The binder covered a surface of Entamoeba small nuclear ribonucleoprotein E where helices near the start of the chain met a set of strands and loops. Much of this surface was made of aliphatic and aromatic side chains, with polar and charged groups among them.

The target sequence was: MNRTKMTKAMILPVKFIVNLAKHKQRVSIWLFENTALRIEGTLSGFDQYINLVLTDTEEVYLKTNTRRKIGTILLKGENISVISKIEVR

The starting design, a helical minibinder of 93 residues, was: PEPIPEALRRFEARASRILDRIDELAERAKDLPQFEDTMNSPYLFFVLLMKFISLVKQYAGDPALAAEYARKTERQALMVESVLDRVQAALDN

Predicted structure:
Amino acid sequence: MNRTKMTKAMILPVKFIVNLAKHKQRVSIWLFENTALRIEGTLSGFDQYINLVLTDTEEVYLKTNTRRKIGTILLKGENISVISKIEVR
Amino acid sequence: PEPIPEALRRFEARASRILDRIDELAERAKDLPQFEDTMNSPYLFFVLLMKFISLVKQYAGDPALAAEYARKTERQALMVESVLDRVQAALDN
């Protein structure tokens, strides 16, 4: 079973974020300590500390399912729990 | 204050346990469509954890910088572990 698969699994996450930024993908961001809202936005760039530049960004309030547009932001990687791709139809 | 070689051994042991846990949860999640790509973030922030550990090593001769990166290492480890707790809870339900 399997020592080699661990090495491969560590390489793929960097490719994940590179691909999202390369294609300007819409992403949903779960915040580390704030579970009342998520951040949605277009991933414009990132750095080695996984700080994100998001454009056309919205706060999405989960309890009320309401949205507030907040423009372009820098989101510090230390505040991010999950980054996921939003499928656009 | 904890000597840097001892702190590094502790950090590396914790990182090894975190990676094992990430791999275990990834195996549980791999065939569940609602968890597709869920494990990408834990692996990504594990890479950042390893970066901070390498900076503690790089600046071992500078106590102030080594201490700063050690604090970042502790916080990053806690963040990844917290995300894994949330993923595990979701998988258990």
């Amino acid at each position: 079973m399997n020592r080699t698969k661990m090495t491969k699994a560590m390489i793929l996450p960097v490719k994940f974020i590179v691909n999202l930024a390369k294609h300007k993908q819409r992403v949903s961001i779960w915040l580390f300590e704030n579970t009342a809202l998520r951040i949605e936005g277009t991933l414009s760039g990132f750095d080695q500390y996984i700080n994100l530049v998001l454009t056309d960004t919205e706060e999405v309030y989960l309890k009320t399912n309401t949205r507030r547009k907040i423009g372009t932001i820098l989101l510090k990687g230390e505040n991010i729990s999950v980054i996921s791709k939003i499928e656009v139809r | 204050p904890e000597p840097i070689p001892e702190a590094l051994r502790r950090f590396e042991a914790r990182a090894s346990r975190i990676l094992d846990r990430i791999d275990e949860l990834a195996e549980r999640a791999k065939d569940l469509p609602q968890f597709e790509d869920t494990m990408n973030s834990p692996y990504l922030f594990f890479v950042l954890l390893m970066k901070f550990i390498s900076l503690v090593k790089q600046y071992a001769g500078d106590p102030a910088l080594a201490a700063e990166y050690a604090r970042k290492t502790e916080r990053q480890a806690l963040m990844v572990e917290s995300v894994l707790d949330r993923v595990q809870a979701a998988l258990d339900n």

The binder's first helix touched target M6. Its second lay across target P13, F16, I17, Y49 and I50, and its third met target W30, F32, E78 and S81. Each variant was made from the running best and compared with it. All structures, and all effects on binding, were computed rather than measured.

The first edit, D23W, replaced an aspartate in the binder's first helix that had no steady contact with the target. Assessed against the target, the variant showed a loss in predicted affinity. It could not be placed on the target with confidence, so no contacts were available to explain the loss. The starting design remained the running best.

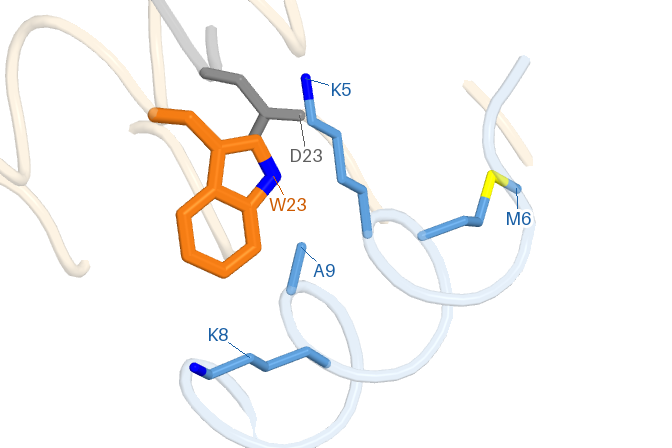
Binder edit D23W, with the old side chain in gray, the new one in orange, and target K5, M6, K8 and A9 in blue. Each close-up shows one of several predicted models, with close polar atoms joined by dashes; the description keeps to bonds found in a majority of the models.

T38V in the second helix and L65K in the third came together, and neither original residue was in lasting contact with the target. Introduced into the binder, the pair improved the computed affinity. Neither new side chain engaged the target, so the contacts did not explain the gain, and neither edit could be credited alone. Both were carried forward.

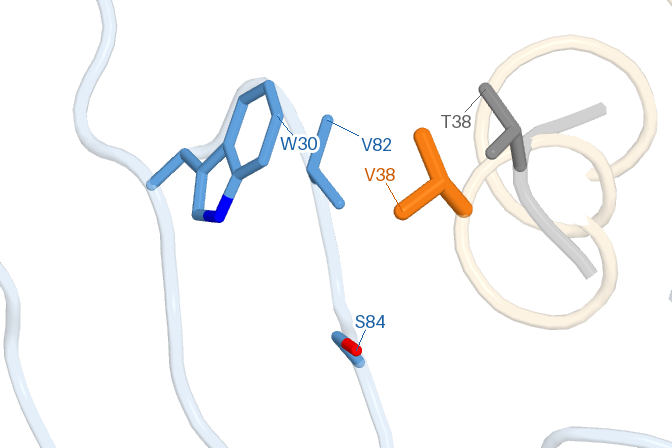
Binder edit T38V, shown with target W30, V82 and S84.

F52Y added a hydroxyl to a ring in the second helix. The phenylalanine had rested against target Y49 in the starting model, but had no steady partner in the running best. By prediction, the edit made binding much stronger, and it was kept. The tyrosine only grazed target E78. A hydroxyl may have suited that polar neighborhood better than a bare ring edge, but so faint a contact did not account for so large a gain.

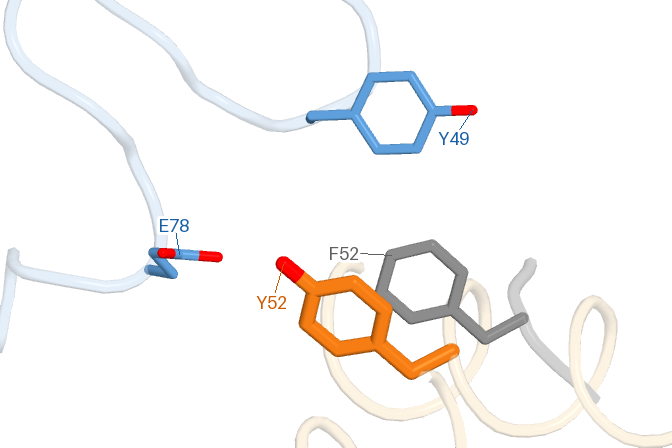
Binder edit F52Y, shown with target Y49 and E78.

The next variant combined S16E and V47N. Binder S16 had touched target M1, while binder V47 had sat against target M10 and P13. The calculation returned a loss in affinity, and both edits were dropped. The glutamate still touched M1. The asparagine stayed against M10 and hydrogen-bonded to its backbone but no longer reached P13, and binder L19 parted from target A9. A polar amide was plausibly a poor match for methionine and proline side chains, although S16E could have shared the blame.

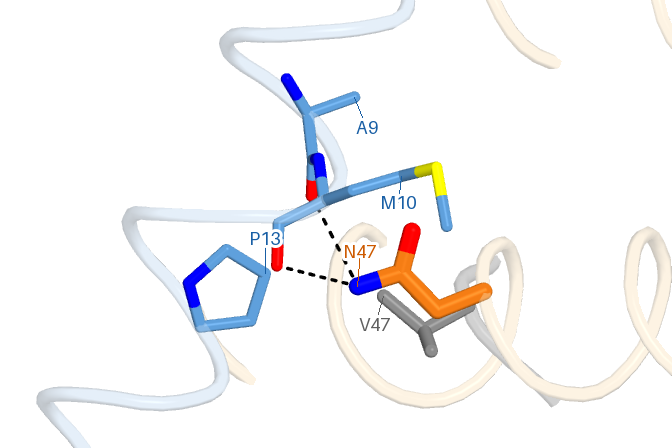
Binder edit V47N, shown with target A9, M10 and P13.

F46W enlarged an aromatic residue of the second helix that had leaned on target M6. With this edit in the binder, the predicted affinity was roughly conserved, and the phenylalanine was retained. The indole reached target A9 and M10 as well as M6. Its broader coverage brought no evident benefit, perhaps because the smaller ring already supplied most of the useful nonpolar contact.

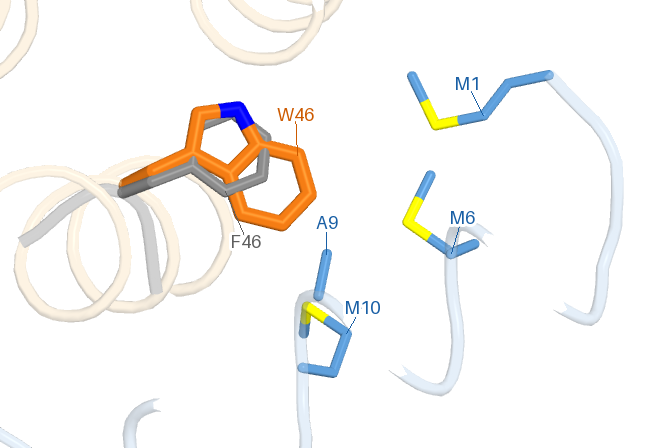
Binder edit F46W, shown with target M1, M6, A9 and M10.

D20S and L44S placed serines in the first and second helices. Binder D20 had formed a salt bridge with target K5, and binder L44 had nestled among target P13, I17 and I50. Together the edits were predicted to make binding much weaker, and they were discarded. The variant had no reliable bound arrangement. A likely cause was the removal of leucine from a hydrophobic cluster that a small, polar serine could not fill, but this could not be separated from the removal of the aspartate's charge.

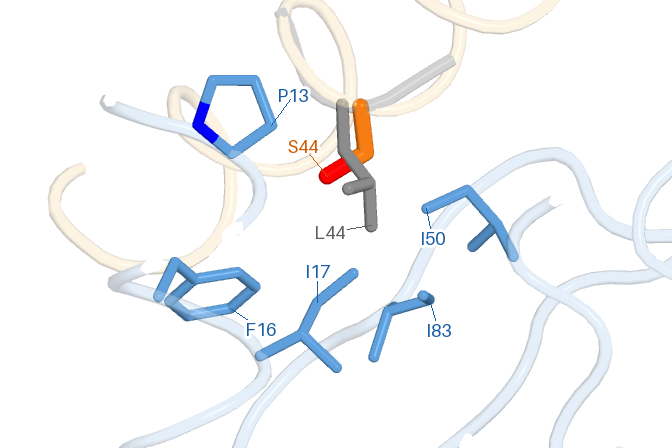
Binder edit L44S, shown with target P13, F16, I17, I50 and I83.

F46Y put a hydroxyl on the binder phenylalanine that lay against target M6. Modelled against the target, the variant lost affinity and was set aside. The tyrosine held no steady contact, the salt bridge from binder D23 to target K5 disappeared, and binder M50 left target M10. Since the larger tryptophan had been tolerated, bulk alone was an unlikely cause. More probably, a hydroxyl at the tip of the ring was hard to accommodate near the target's methionines.

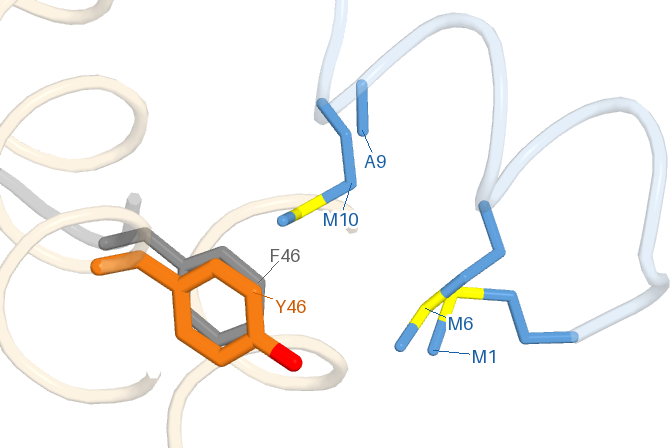
Binder edit F46Y, shown with target M1, M6, A9 and M10.

D20E lengthened the binder's acidic side chain at position 20, which had been paired with target K5. The edit left the computed affinity about where it was and was not adopted. The glutamate made no persistent contact with the target. That the salt bridge could go without a clear penalty suggested it contributed little, as is common for ion pairs exposed to water.

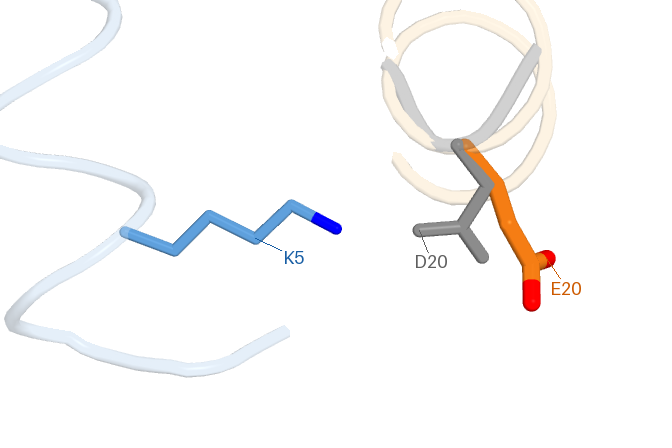
Binder edit D20E, shown with target K5.

V47Q exchanged the valine that touched target M10 and P13 for a longer, polar side chain. On this prediction, binding became weaker, so the valine stayed. The glutamine kept only the contact with P13, while binder L19 lost target A9 and binder F45 lost target S81. This single edit agreed with the earlier variant containing V47N, and implied that a compact hydrophobic group fitted this part of the target helix better than an amide did.

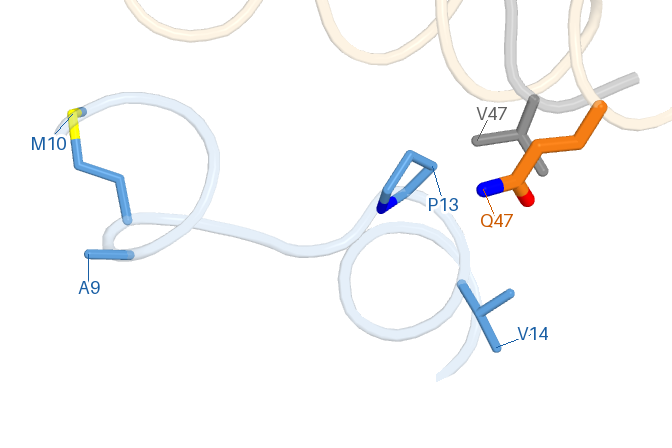
Binder edit V47Q, shown with target A9, M10, P13 and V14.

L55D put a carboxylate in place of a second-helix leucine that had only brushed target Y49. Evaluated against the target, the variant gained predicted affinity and became the running best. The aspartate formed a hydrogen bond to Y49, and binder Y52 settled against the same ring, although binder K51 gave up a hydrogen bond to target Q48. A tyrosine offers both an aromatic face and a hydroxyl, and the gain probably came from giving each a suitable partner.

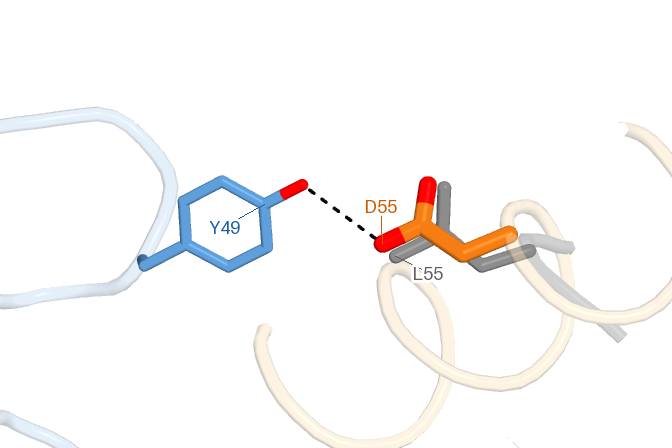
Binder edit L55D, shown with target Y49.

A7Q and N40L were then made together. Binder A7, in the first helix, had no regular target contact, whereas binder N40, in the second, lay against target F16. Once introduced, the pair compromised the modelled affinity, and neither edit was kept. The glutamine found no partner, and the leucine touched F16 as the asparagine had. Leucine would ordinarily suit a phenyl ring, and the contacts gave no clear reason for the loss.

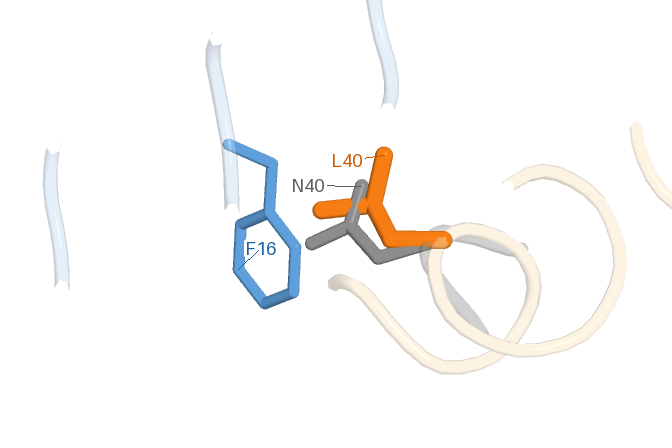
Binder edit N40L, shown with target F16.

Another pair, N40M and Y52H, altered the binder residues resting on target F16 and Y49, respectively. The prediction was for much weaker binding, and the running best stood. The methionine touched target P13 as well as F16, and the histidine remained on Y49. Binder D37 also gained target F16, and binder V38 gained target W30 and V82. However, binder F45 lost target S81 and I83, and binder D55 lost its hydrogen bond to Y49. The second helix may have shifted, trading valuable contacts for poorer ones, but the share of each edit was unresolved.

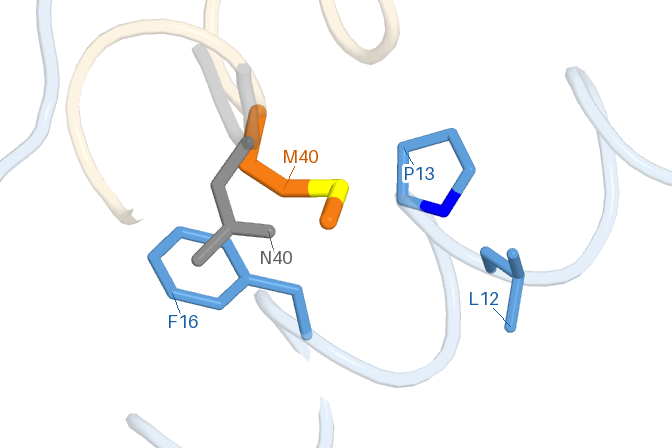
Binder edit N40M, shown with target L12, P13 and F16.

N40L was next made alone, again replacing the asparagine beside target F16. This variant registered a large loss in computed affinity and was rejected. The leucine still touched F16, and binder S16 picked up a contact with target M1, neither of which explained the result. The leucine edit was thus sufficient for a loss, though why the loss had been milder alongside A7Q was unclear. Every variant with a hydrophobic replacement here had fared worse, suggesting that the asparagine's size or polarity mattered.

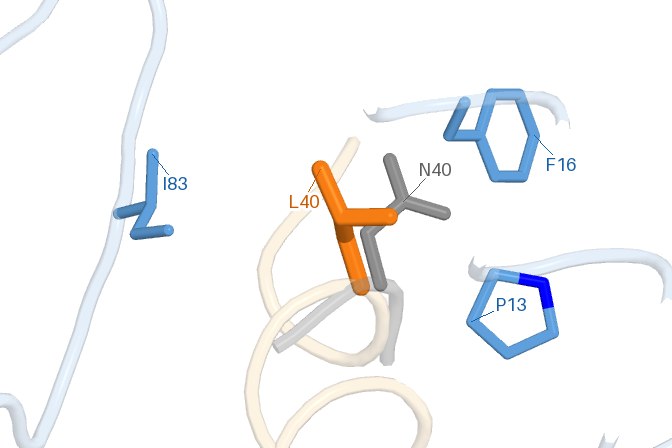
Binder edit N40L, shown with target P13, F16 and I83.

D20E was tried again, now in a binder carrying L55D, where the aspartate at position 20 had no stable contact with the target. In this setting the edit gave an essentially conserved predicted affinity, and it was not carried forward. The glutamate likewise found no partner. In both backgrounds, the length of this acidic side chain appeared to matter little.

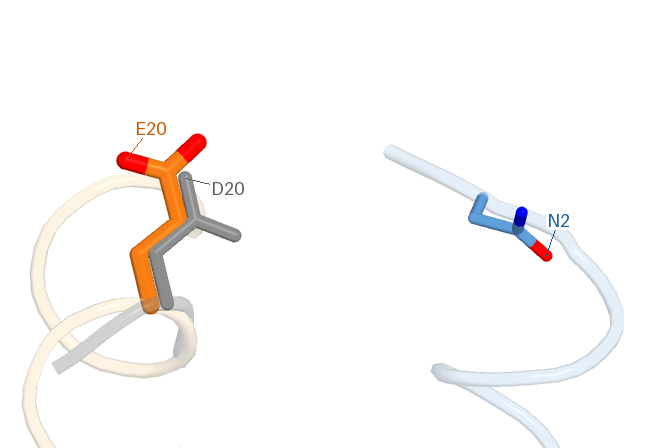
Binder edit D20E, shown with target N2.

P42A replaced a proline in the second helix that made no sustained contact with the target. The edit was predicted to make binding stronger, and it joined the running best. The alanine did not engage the target either, but binder D37 now lay against target S84 and hydrogen-bonded both to it and to the backbone of target K85. Proline restricts the backbone and lacks the amide hydrogen used in helical bonding, so its removal may have let the neighboring segment settle against the target strand.

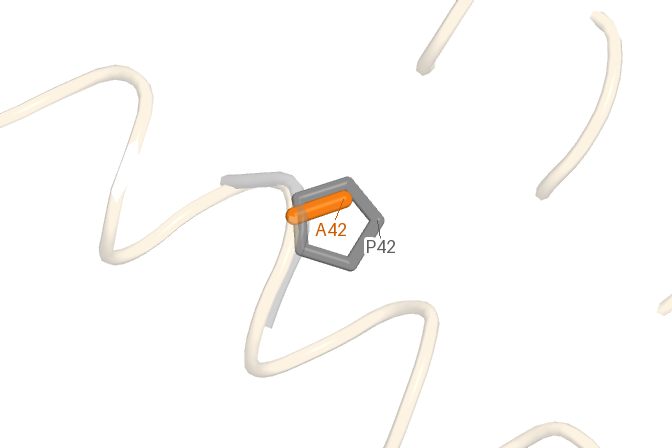
Binder edit P42A, with no target residue near enough to be drawn.

R75I changed a third-helix arginine that had lain against target F32 and formed hydrogen bonds to target N79 and the backbone of target E78. Set against the target, the variant showed a fall in predicted affinity, and the arginine was retained. The isoleucine kept none of these contacts. It was presumably too short to reach the ring, and its side chain had no donors to replace those of the guanidinium group.

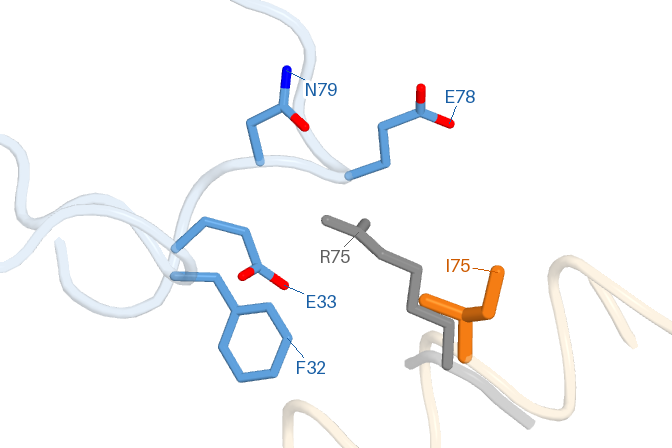
Binder edit R75I, shown with target F32, E33, E78 and N79.

K51F substituted an aromatic ring for a second-helix lysine that ran alongside target Q48 and Y49. Placed in the binder, it reduced the expected affinity and was not kept. The phenylalanine touched target M10 and Q48 but not Y49, and binder D55 also lost its packing against that tyrosine. The flexible lysine probably fitted the arrangement around Y49 in a way that a rigid ring could not.

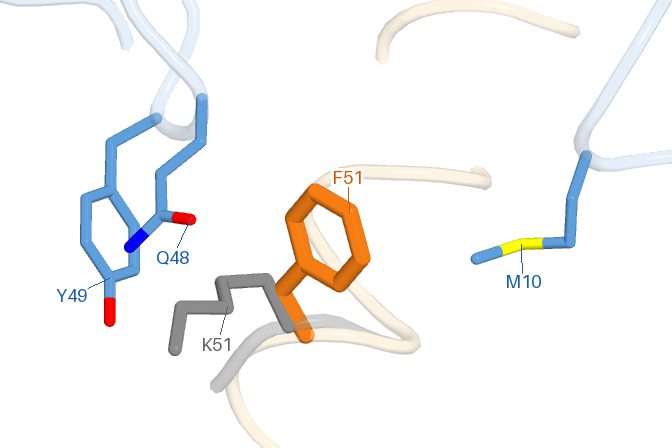
Binder edit K51F, shown with target M10, Q48 and Y49.

The best design overall carried T38V, P42A, F52Y, L55D and L65K. It was predicted to bind far better than the starting design, and its interface was modelled with confidence.

Its sequence was: PEPIPEALRRFEARASRILDRIDELAERAKDLPQFEDVMNSAYLFFVLLMKYISDVKQYAGDPAKAAEYARKTERQALMVESVLDRVQAALDN

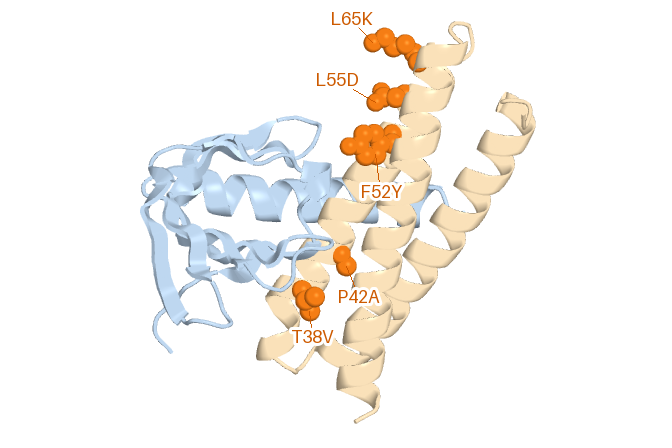
The whole final complex, with the target in pale blue, the binder in pale orange, and the side chains that differ from the start as orange spheres.

Taken together, the predictions favored a binder whose second helix presented a hydrophobic face: L44 among target P13, I17 and I50, a compact V47 against target M10 and P13, and phenylalanine or tryptophan at position 46 against target M6. Binder F45, L48 and M50 extended this face, and binder S41 bonded to the backbone of target I83, although these positions were never varied.

Around that face, the predictions favored side chains with polar groups. Binder K51, Y52 and D55 surrounded target Y49, binder N40 lay beside target F16, and binder R75 linked target F32, E78 and N79. Alanine was preferred to proline at binder position 42, apparently helping binder D37 reach target S84 and K85, and binder V38 and K65 were favored as a pair without an evident contact. Near target K5, either acid served at binder position 20, while aspartate did better than tryptophan at position 23.

The changes to avoid, on the same predictions, were an amide at binder position 47, tyrosine at 46, a larger hydrophobic residue at 40, phenylalanine at 51, isoleucine at 75 and probably a small polar residue at 44. In the models, this target favored a well-fitted nonpolar center bordered by polar partners, and added hydrophobic bulk at that border tended to count against the binder.